Designing a minibinder against fluoroacetyl-CoA thioesterase

The target was a bacterial fluoroacetyl-CoA thioesterase.

Target sequence: MKEVPADLQEELTIATTPEMGTTHLGPGRSFYSTPSLVGHIEALCLRMLSRFLDEGENSVGYRVEVKHLAPTPIGQRVTIRGRLVEADGRRFVFTVEAYNEGGVKIAEGLHERRVIDVSRFVERAASPR

Starting binder: EEPFDLDSARLELRREFDLDDFTATLTLAWEDDDGREHRARIRAEYDPDNDGSFRDVRIEANSDLDDDEEDYLVALLRRFFRLFFF

The two are predicted to dock like this:
Amino acid sequence: MKEVPADLQEELTIATTPEMGTTHLGPGRSFYSTPSLVGHIEALCLRMLSRFLDEGENSVGYRVEVKHLAPTPIGQRVTIRGRLVEADGRRFVFTVEAYNEGGVKIAEGLHERRVIDVSRFVERAASPR
Amino acid sequence: EEPFDLDSARLELRREFDLDDFTATLTLAWEDDDGREHRARIRAEYDPDNDGSFRDVRIEANSDLDDDEEDYLVALLRRFFRLFFF
Repeated sequence: MKEVPADLQEELTIATTPEMGTTHLGPGRSFYSTPSLVGHIEALCLRMLSRFLDEGENSVGYRVEVKHLAPTPIGQRVTIRGRLVEADGRRFVFTVEAYNEGGVKIAEGLHERRVIDVSRFVERAASPR
Repeated sequence: EEPFDLDSARLELRREFDLDDFTATLTLAWEDDDGREHRARIRAEYDPDNDGSFRDVRIEANSDLDDDEEDYLVALLRRFFRLFFF
């Protein structure tokens, strides 16, 4: 893998759509779901590492810790910000924050990724110890 | 009618993946509309034959979910679970 900058940071803006919410509150009352939020956090951090990976490498989500602090109606945009705060060999920890269109902080947390060799990872998973 | 609302505010989520046994543990804590606290712990195994998905997703412990609430939670997590991994 290539050298990752110590001050790496990025953001992702998402136009929330009905499939990102739940339907249990009925039409027009759907909110941006926690699973979607966590998935978008992971997608951001995966993307942040992707350009520093060599052929045959990927990263896996080793740890996620997220507080979902406020609801966001579907149709609003969400901005997720990620900042690299720890890098140790193949271990990378990000702080994450998310905001809705009103500037309300809707989430905060941590995401840790581990860089793996894909073929070895899949091979080991098929033959667990 | 849904048994609980996982898209409400005040939800905490923790997921850990064990690189040695290829299992994930997910802990959820949230408040319902009445201010009651709920907790669930979920376990799943990584499925290498299925593009990084998880299998054997099961709730190991919960505060007071009934069978319908558990089924809903498992179904919801299966919908999004692979996004947590890759």

All structures and binding effects described here were predicted, and none were measured.

Trial 1 made the binder edits E2->D + F22->W + Y46->F + F85->Y. E2 had touched target H24, while the three aromatics had gathered around target F121. The result was expected to be a much weaker binder. D2 and W22 kept their partners, but F46 and Y85 lost steady contact, suggesting that this aromatic cluster was sensitive to shape and polarity.

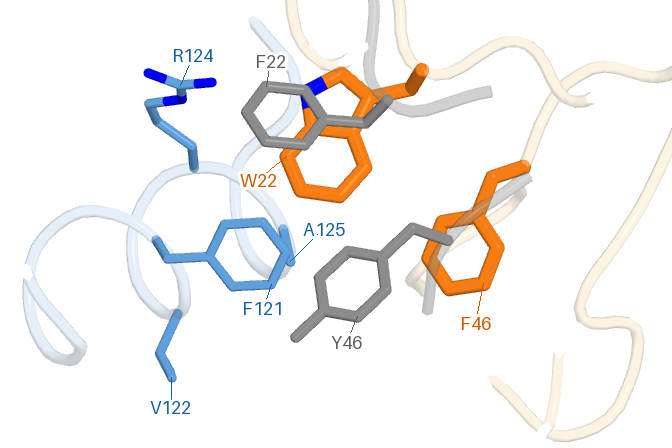
F22->W and Y46->F near target F121, R124 and A125, with old side chains gray, new ones orange and target residues blue. Only one of the repeated predictions is pictured each time, with dashes for its possible hydrogen bonds; the description keeps to bonds found in a majority of the models.

Trial 2 tried E2->Q + E12->D + F22->R. E2 had rested on target H24, E12 on K67, and F22 on the helical residues F121, R124 and A125. The set was computed to be strongly unfavorable. R22 left that helix to hydrogen-bond with the backbone of target S127, near the positive R129. Lost packing or repulsion may have mattered in this setting, but no edit was isolated.

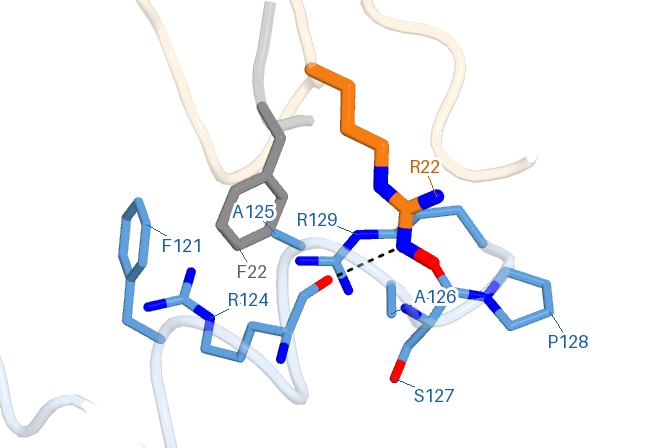
F22->R with target F121, A125, S127 and R129.

Trial 3 combined F22->Y, at the same target helix, with R79->F + L83->N in the binder's helix. R79 had hydrogen-bonded to the backbone of target E19, and L83 had covered target G39. A much weaker binder was expected. Y22 added a hydrogen bond to the backbone of target A125 and F79 met target P35, but N83 disengaged. The gains perhaps failed to offset contacts lost there and at binder E2 and D7.

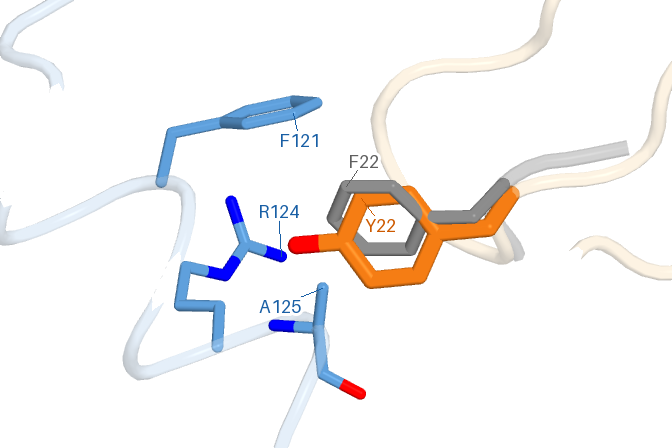
F22->Y beside target F121, R124 and A125.

Trial 4 introduced D5->N + D7->A + L83->N. In the binder's opening loop, D5 had hydrogen-bonded to target H24 and D7 to T22, while the helical L83 had touched target G39. These edits were computed to be unfavorable. Both hydrogen bonds disappeared and N83 only grazed G39, so the loop and helix were probably less well anchored.

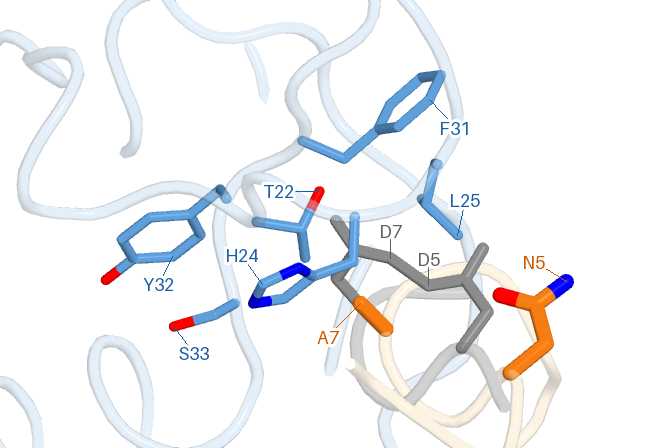
D7->A and D5->N near target T22, H24 and F31.

Trial 5 made E2->D + L6->Y + F22->L + Y72->F. E2 and, faintly, Y72 had touched target H24, the L6 backbone had bonded to target T34, and F22 had lain against the target's F121 helix. This design was expected to be a far weaker binder. D2, Y6 and F72 made no steady contact, and binder D7 lost several partners, suggesting that the opening loop had come loose.

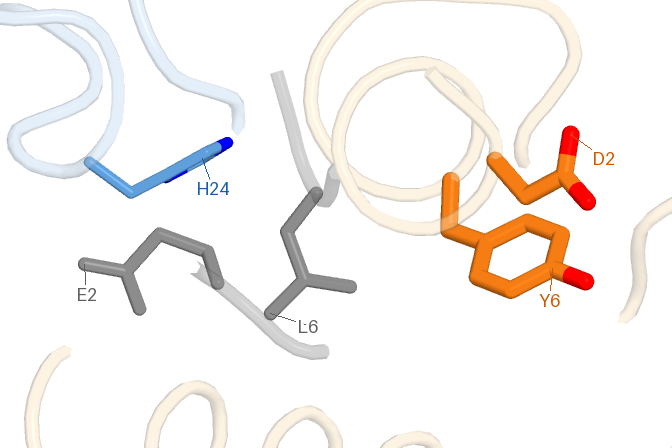
L6->Y and E2->D with target H24.

Trial 6 placed L13->Y + F17->K in the binder's first strand, which paired with a target strand. L13 had nestled against target V38 and V64, and F17 against Y62 and F121. The pair was computed to be highly unfavorable. No reliable bound arrangement emerged, so crowding by tyrosine or burial of lysine's charge remained only guesses.

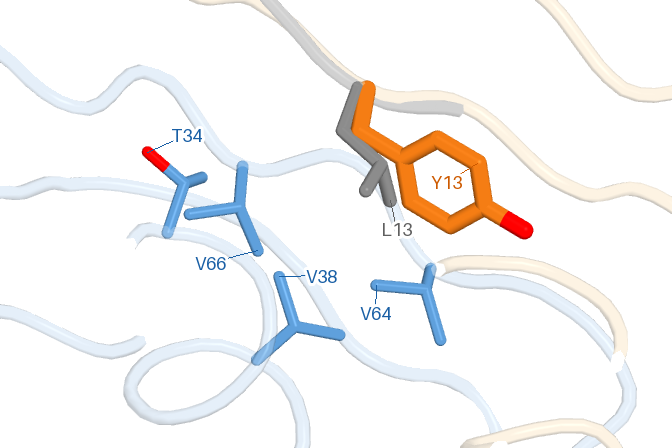
L13->Y among target T34, V38, V64 and V66.

Trial 7 tested D7->A + Y46->F + F84->Q + F86->Q. D7 had bonded to target T22, and Y46 had touched target F121 and A125. F84 had skimmed target E42 and G61, and F86 had contacted N58 and V60. A weaker binder was expected. Q84 hydrogen-bonded to the G61 backbone, but A7 and Q86 made only glancing contacts, F46 lost F121, and the binder shifted. Those losses plausibly outweighed the new bond.

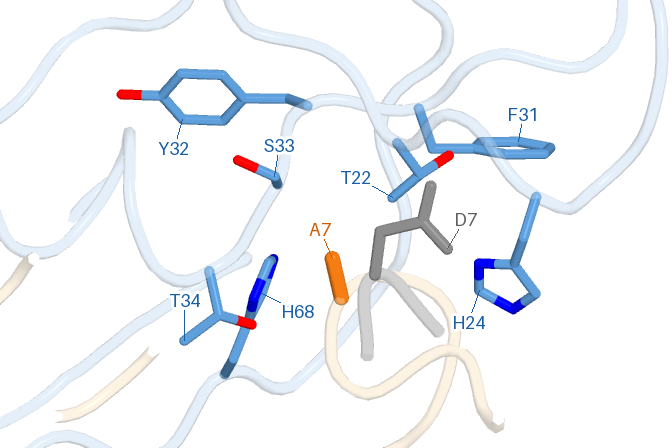
D7->A near target T22, F31, T34 and H68.

Trial 8 brought E2->L + L13->I + Y72->T + F80->T. E2 and Y72 had lain by target H24, L13 against target V38 and V64, and F80 against P35. The effect was computed to be about neutral, and the starting design remained the baseline. I13 preserved strand pairing while leaning on target T34, and T80 retained P35. L2 and T72 had no steady partners, suggesting those positions contributed little here.

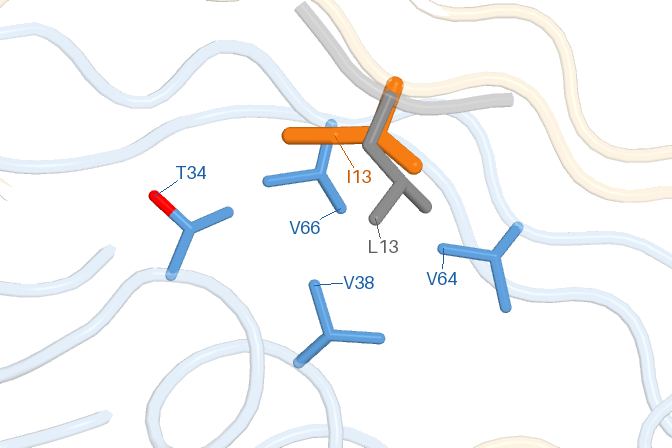
L13->I with target T34, V38, V64 and V66.

Trial 9 made F22->L + F84->L + F86->Y. F22 had covered target F121, R124 and A125, F84 had brushed target E42 and G61, and F86 had touched N58 and V60. The combination was computed to be very unfavorable. L84 reached V60, but L22 lost R124, Y86 only grazed target L46, and binder Y46 left F121. Thinner packing around that target helix was a possible cause.

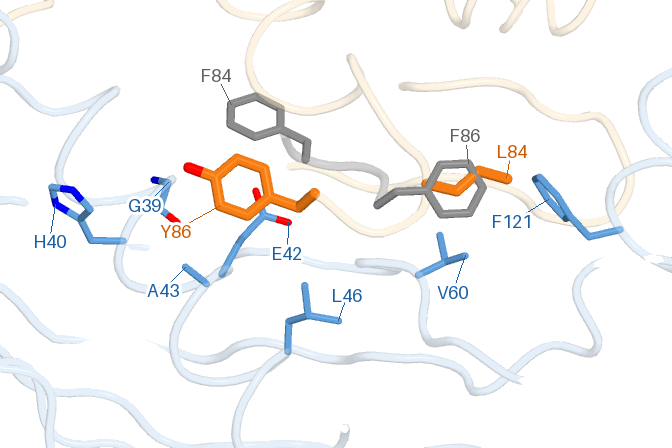
F84->L and F86->Y near target E42, L46 and V60, with the old binder overlaid on the new pose.

Trial 10 paired F22->W + R79->N, altering the ring against target F121, R124 and A125 and the arginine bonded to target E19. The design was expected to be a much weaker binder. W22 no longer touched R124, and N79 scarcely reached target P35. Either edit could have been responsible.

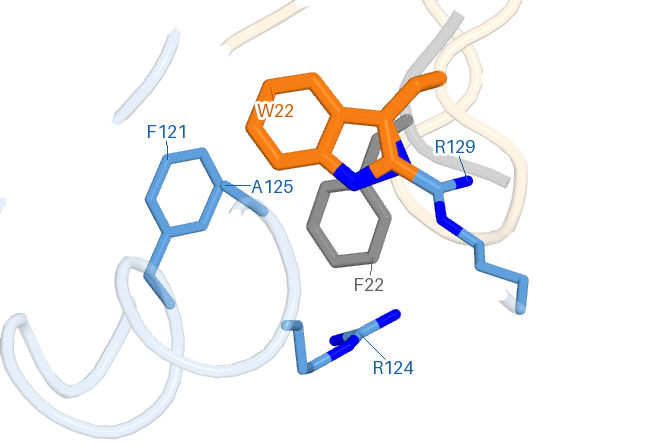
F22->W beside target F121, R124, A125 and R129.

Trial 11 introduced D7->F + S8->G + R15->F. D7 had touched target T22, F31 and S33, S8 had lacked a steady partner, and R15 had formed a salt bridge with target E42. The edits were computed to be favorable, and all three entered the baseline. F7 settled among target T22, L25, F31 and P71, while the G8 backbone hydrogen-bonded to target H68 and A70. F15 gave up the salt bridge but stayed paired with target V64. The largely nonpolar pocket probably suited a ring better than a charge, and glycine's flexibility may have let the loop approach closely, though the edits were not tested separately.

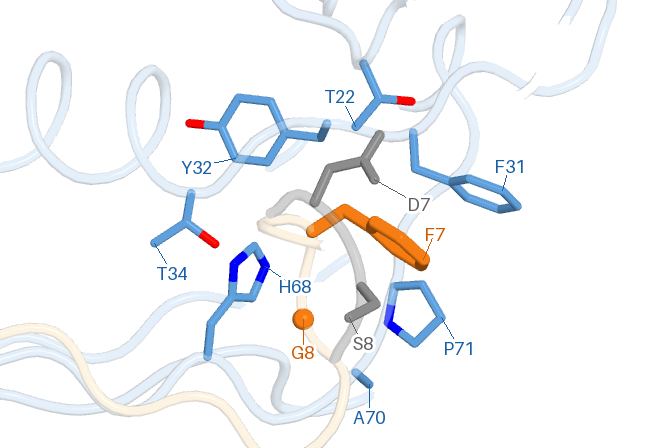
D7->F and S8->G with target T22, F31, H68, A70 and P71.

Trial 12 applied L11->K + E12->D to this baseline. These strand residues had rested on target T34 and H68, and on K67, respectively. A weaker binder was expected. D12 still touched K67, but K11 kept only its backbone pairing, and binder L6 and F7 lost backbone bonds to T34. A charged side chain may have fitted poorly where leucine had packed against T34.

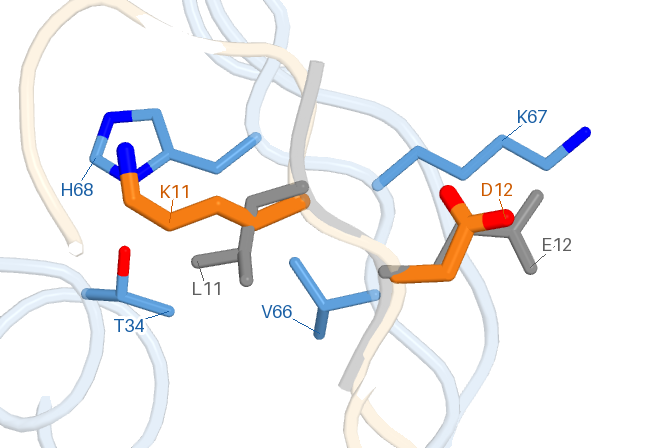
L11->K and E12->D near target T34, K67 and H68.

Trial 13 tried L11->V + F22->R. L11 had touched target T34 and H68, while F22 by now rested only on target A125. The result was expected to be a stronger binder and became the baseline. V11 retained T34 packing and its backbone bond to H68, consistent with valine's preference for strands. R22 again reached target S127 and R129, and binder L83 and F84 gained contacts with target E42 and V38, respectively. F22->R had also appeared in trial 2, but here it had different companions and less ring packing to lose, which may explain the contrast.

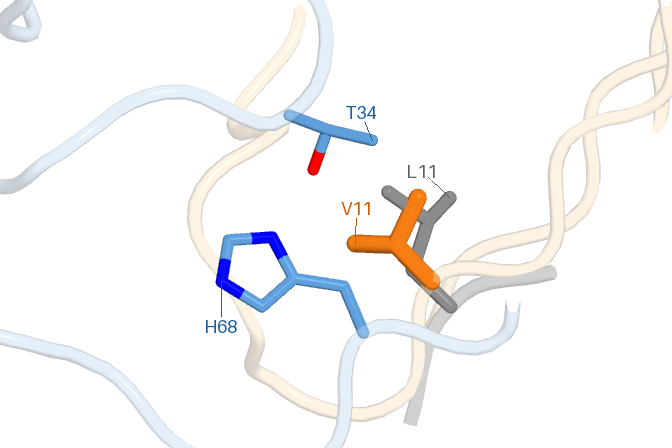
L11->V beside target T34 and H68.

Trial 14 made E2->Q + E12->V + F80->N. The E2 backbone had bonded to target H24, E12 had lain against target K67, and F80 had covered P35 and V38. The set was computed to be strongly unfavorable. All three positions lost most or all contact, and binder L83 and F84 lost their recent gains. Asparagine probably covered the nonpolar patch poorly, and removing the acid beside K67 may have added to the cost.

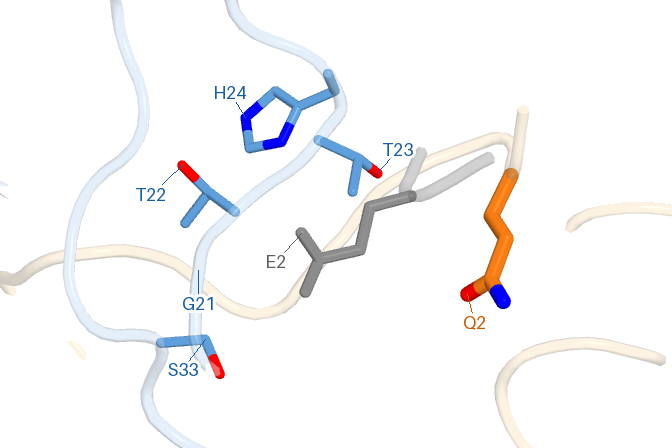
E2->Q near target T22, T23 and H24.

Trial 15 combined F7->L + G8->A + P48->A + R55->E. F7 had filled the pocket by target F31, G8 had bonded to target H68 and A70, P48 had grazed target A125 and A126, and R55 had no steady partner. This was expected to be a weaker binder. L7 reached only target T22 and S33, and A8 lost glycine's backbone bonds. Little changed at the other two sites, pointing to the loop as the likely cause.

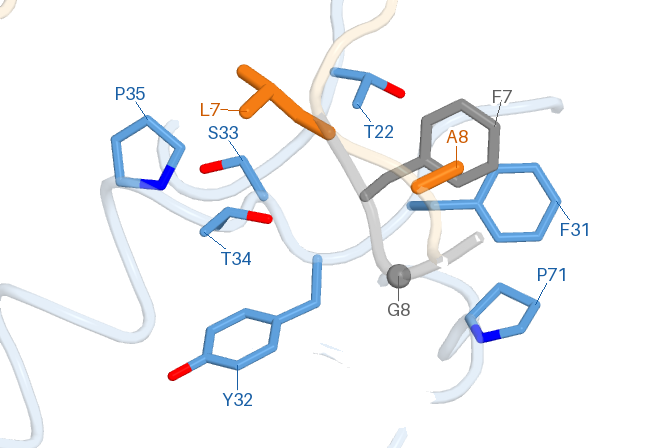
F7->L and G8->A with target T22, F31, S33 and P71.

Trial 16 tested L19->P + E45->D + F84->Q + F86->Q. L19 had touched target Y62 and F121, and F84 had sat among target V38, E42, G61, V64 and H111, while E45 and F86 had no steady partners. The edits were computed to be favorable and were kept. Q84 retained a backbone bond to G61 and added a hydrogen bond to E42, and the Q86 backbone bonded to target N58. P19 still touched Y62, and D45 stayed uninvolved. The new polar bonds may have repaid the lost packing. The same glutamines had made neither bond in trial 7, so their value seemed to depend on context.

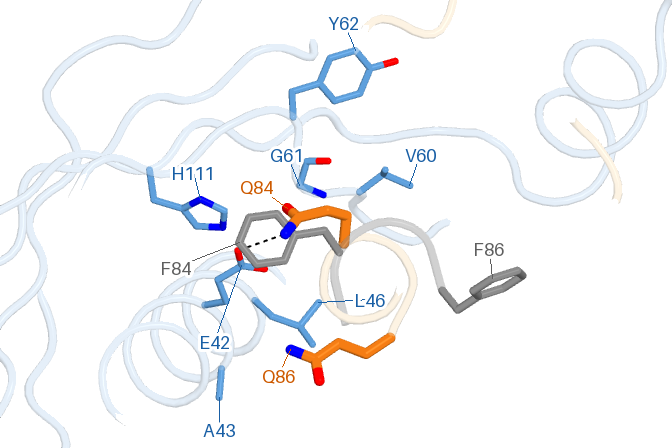
F84->Q and F86->Q near target E42, V60, G61 and H111.

The design from trial 16 was the best overall and was expected to be a far stronger binder than the start, with a confidently predicted interface. It carried D7->F + S8->G + L11->V + R15->F + L19->P + F22->R + E45->D + F84->Q + F86->Q.

Final binder: EEPFDLFGARVELRFEFDPDDRTATLTLAWEDDDGREHRARIRADYDPDNDGSFRDVRIEANSDLDDDEEDYLVALLRRFFRLQFQ

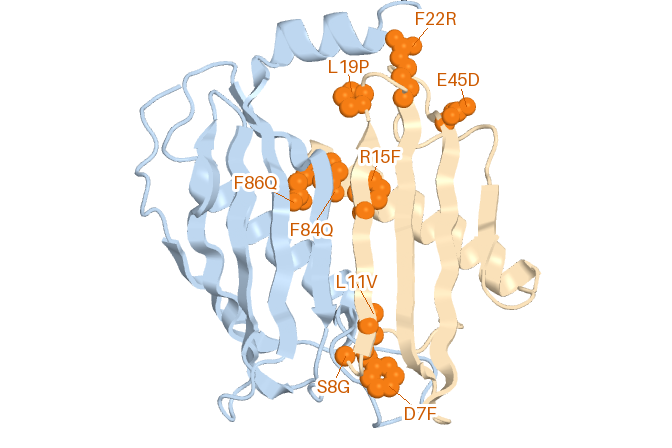
The final complex, with the target pale blue, the binder pale orange and side chains that differ from the start as orange spheres.

The predictions favored a binder whose residues 10 to 17 paired, backbone to backbone, with target Y62 to H68. Along that strand they favored compact nonpolar side chains at binder 11 and 13, facing target T34 and V38, with binder E12 and R14 retained beside the oppositely charged target K67 and E65. In the preceding loop they favored phenylalanine at 7, for the pocket by target F31, together with glycine at 8. At the binder's other end they favored nonpolar F80, L83 and F85 against target P35, V38, E42, V60 and F121, and, in the final setting, glutamines at 84 and 86.

The predictions disfavored edit sets that put lysine at binder 11 or 17, tyrosine at 6 or 13, or asparagine at 80 or 83. Replacing binder F22 also went with large predicted losses while its ring still covered target F121, R124 and A125. Because every trial changed several residues, these preferences applied to combinations more securely than to any single edit.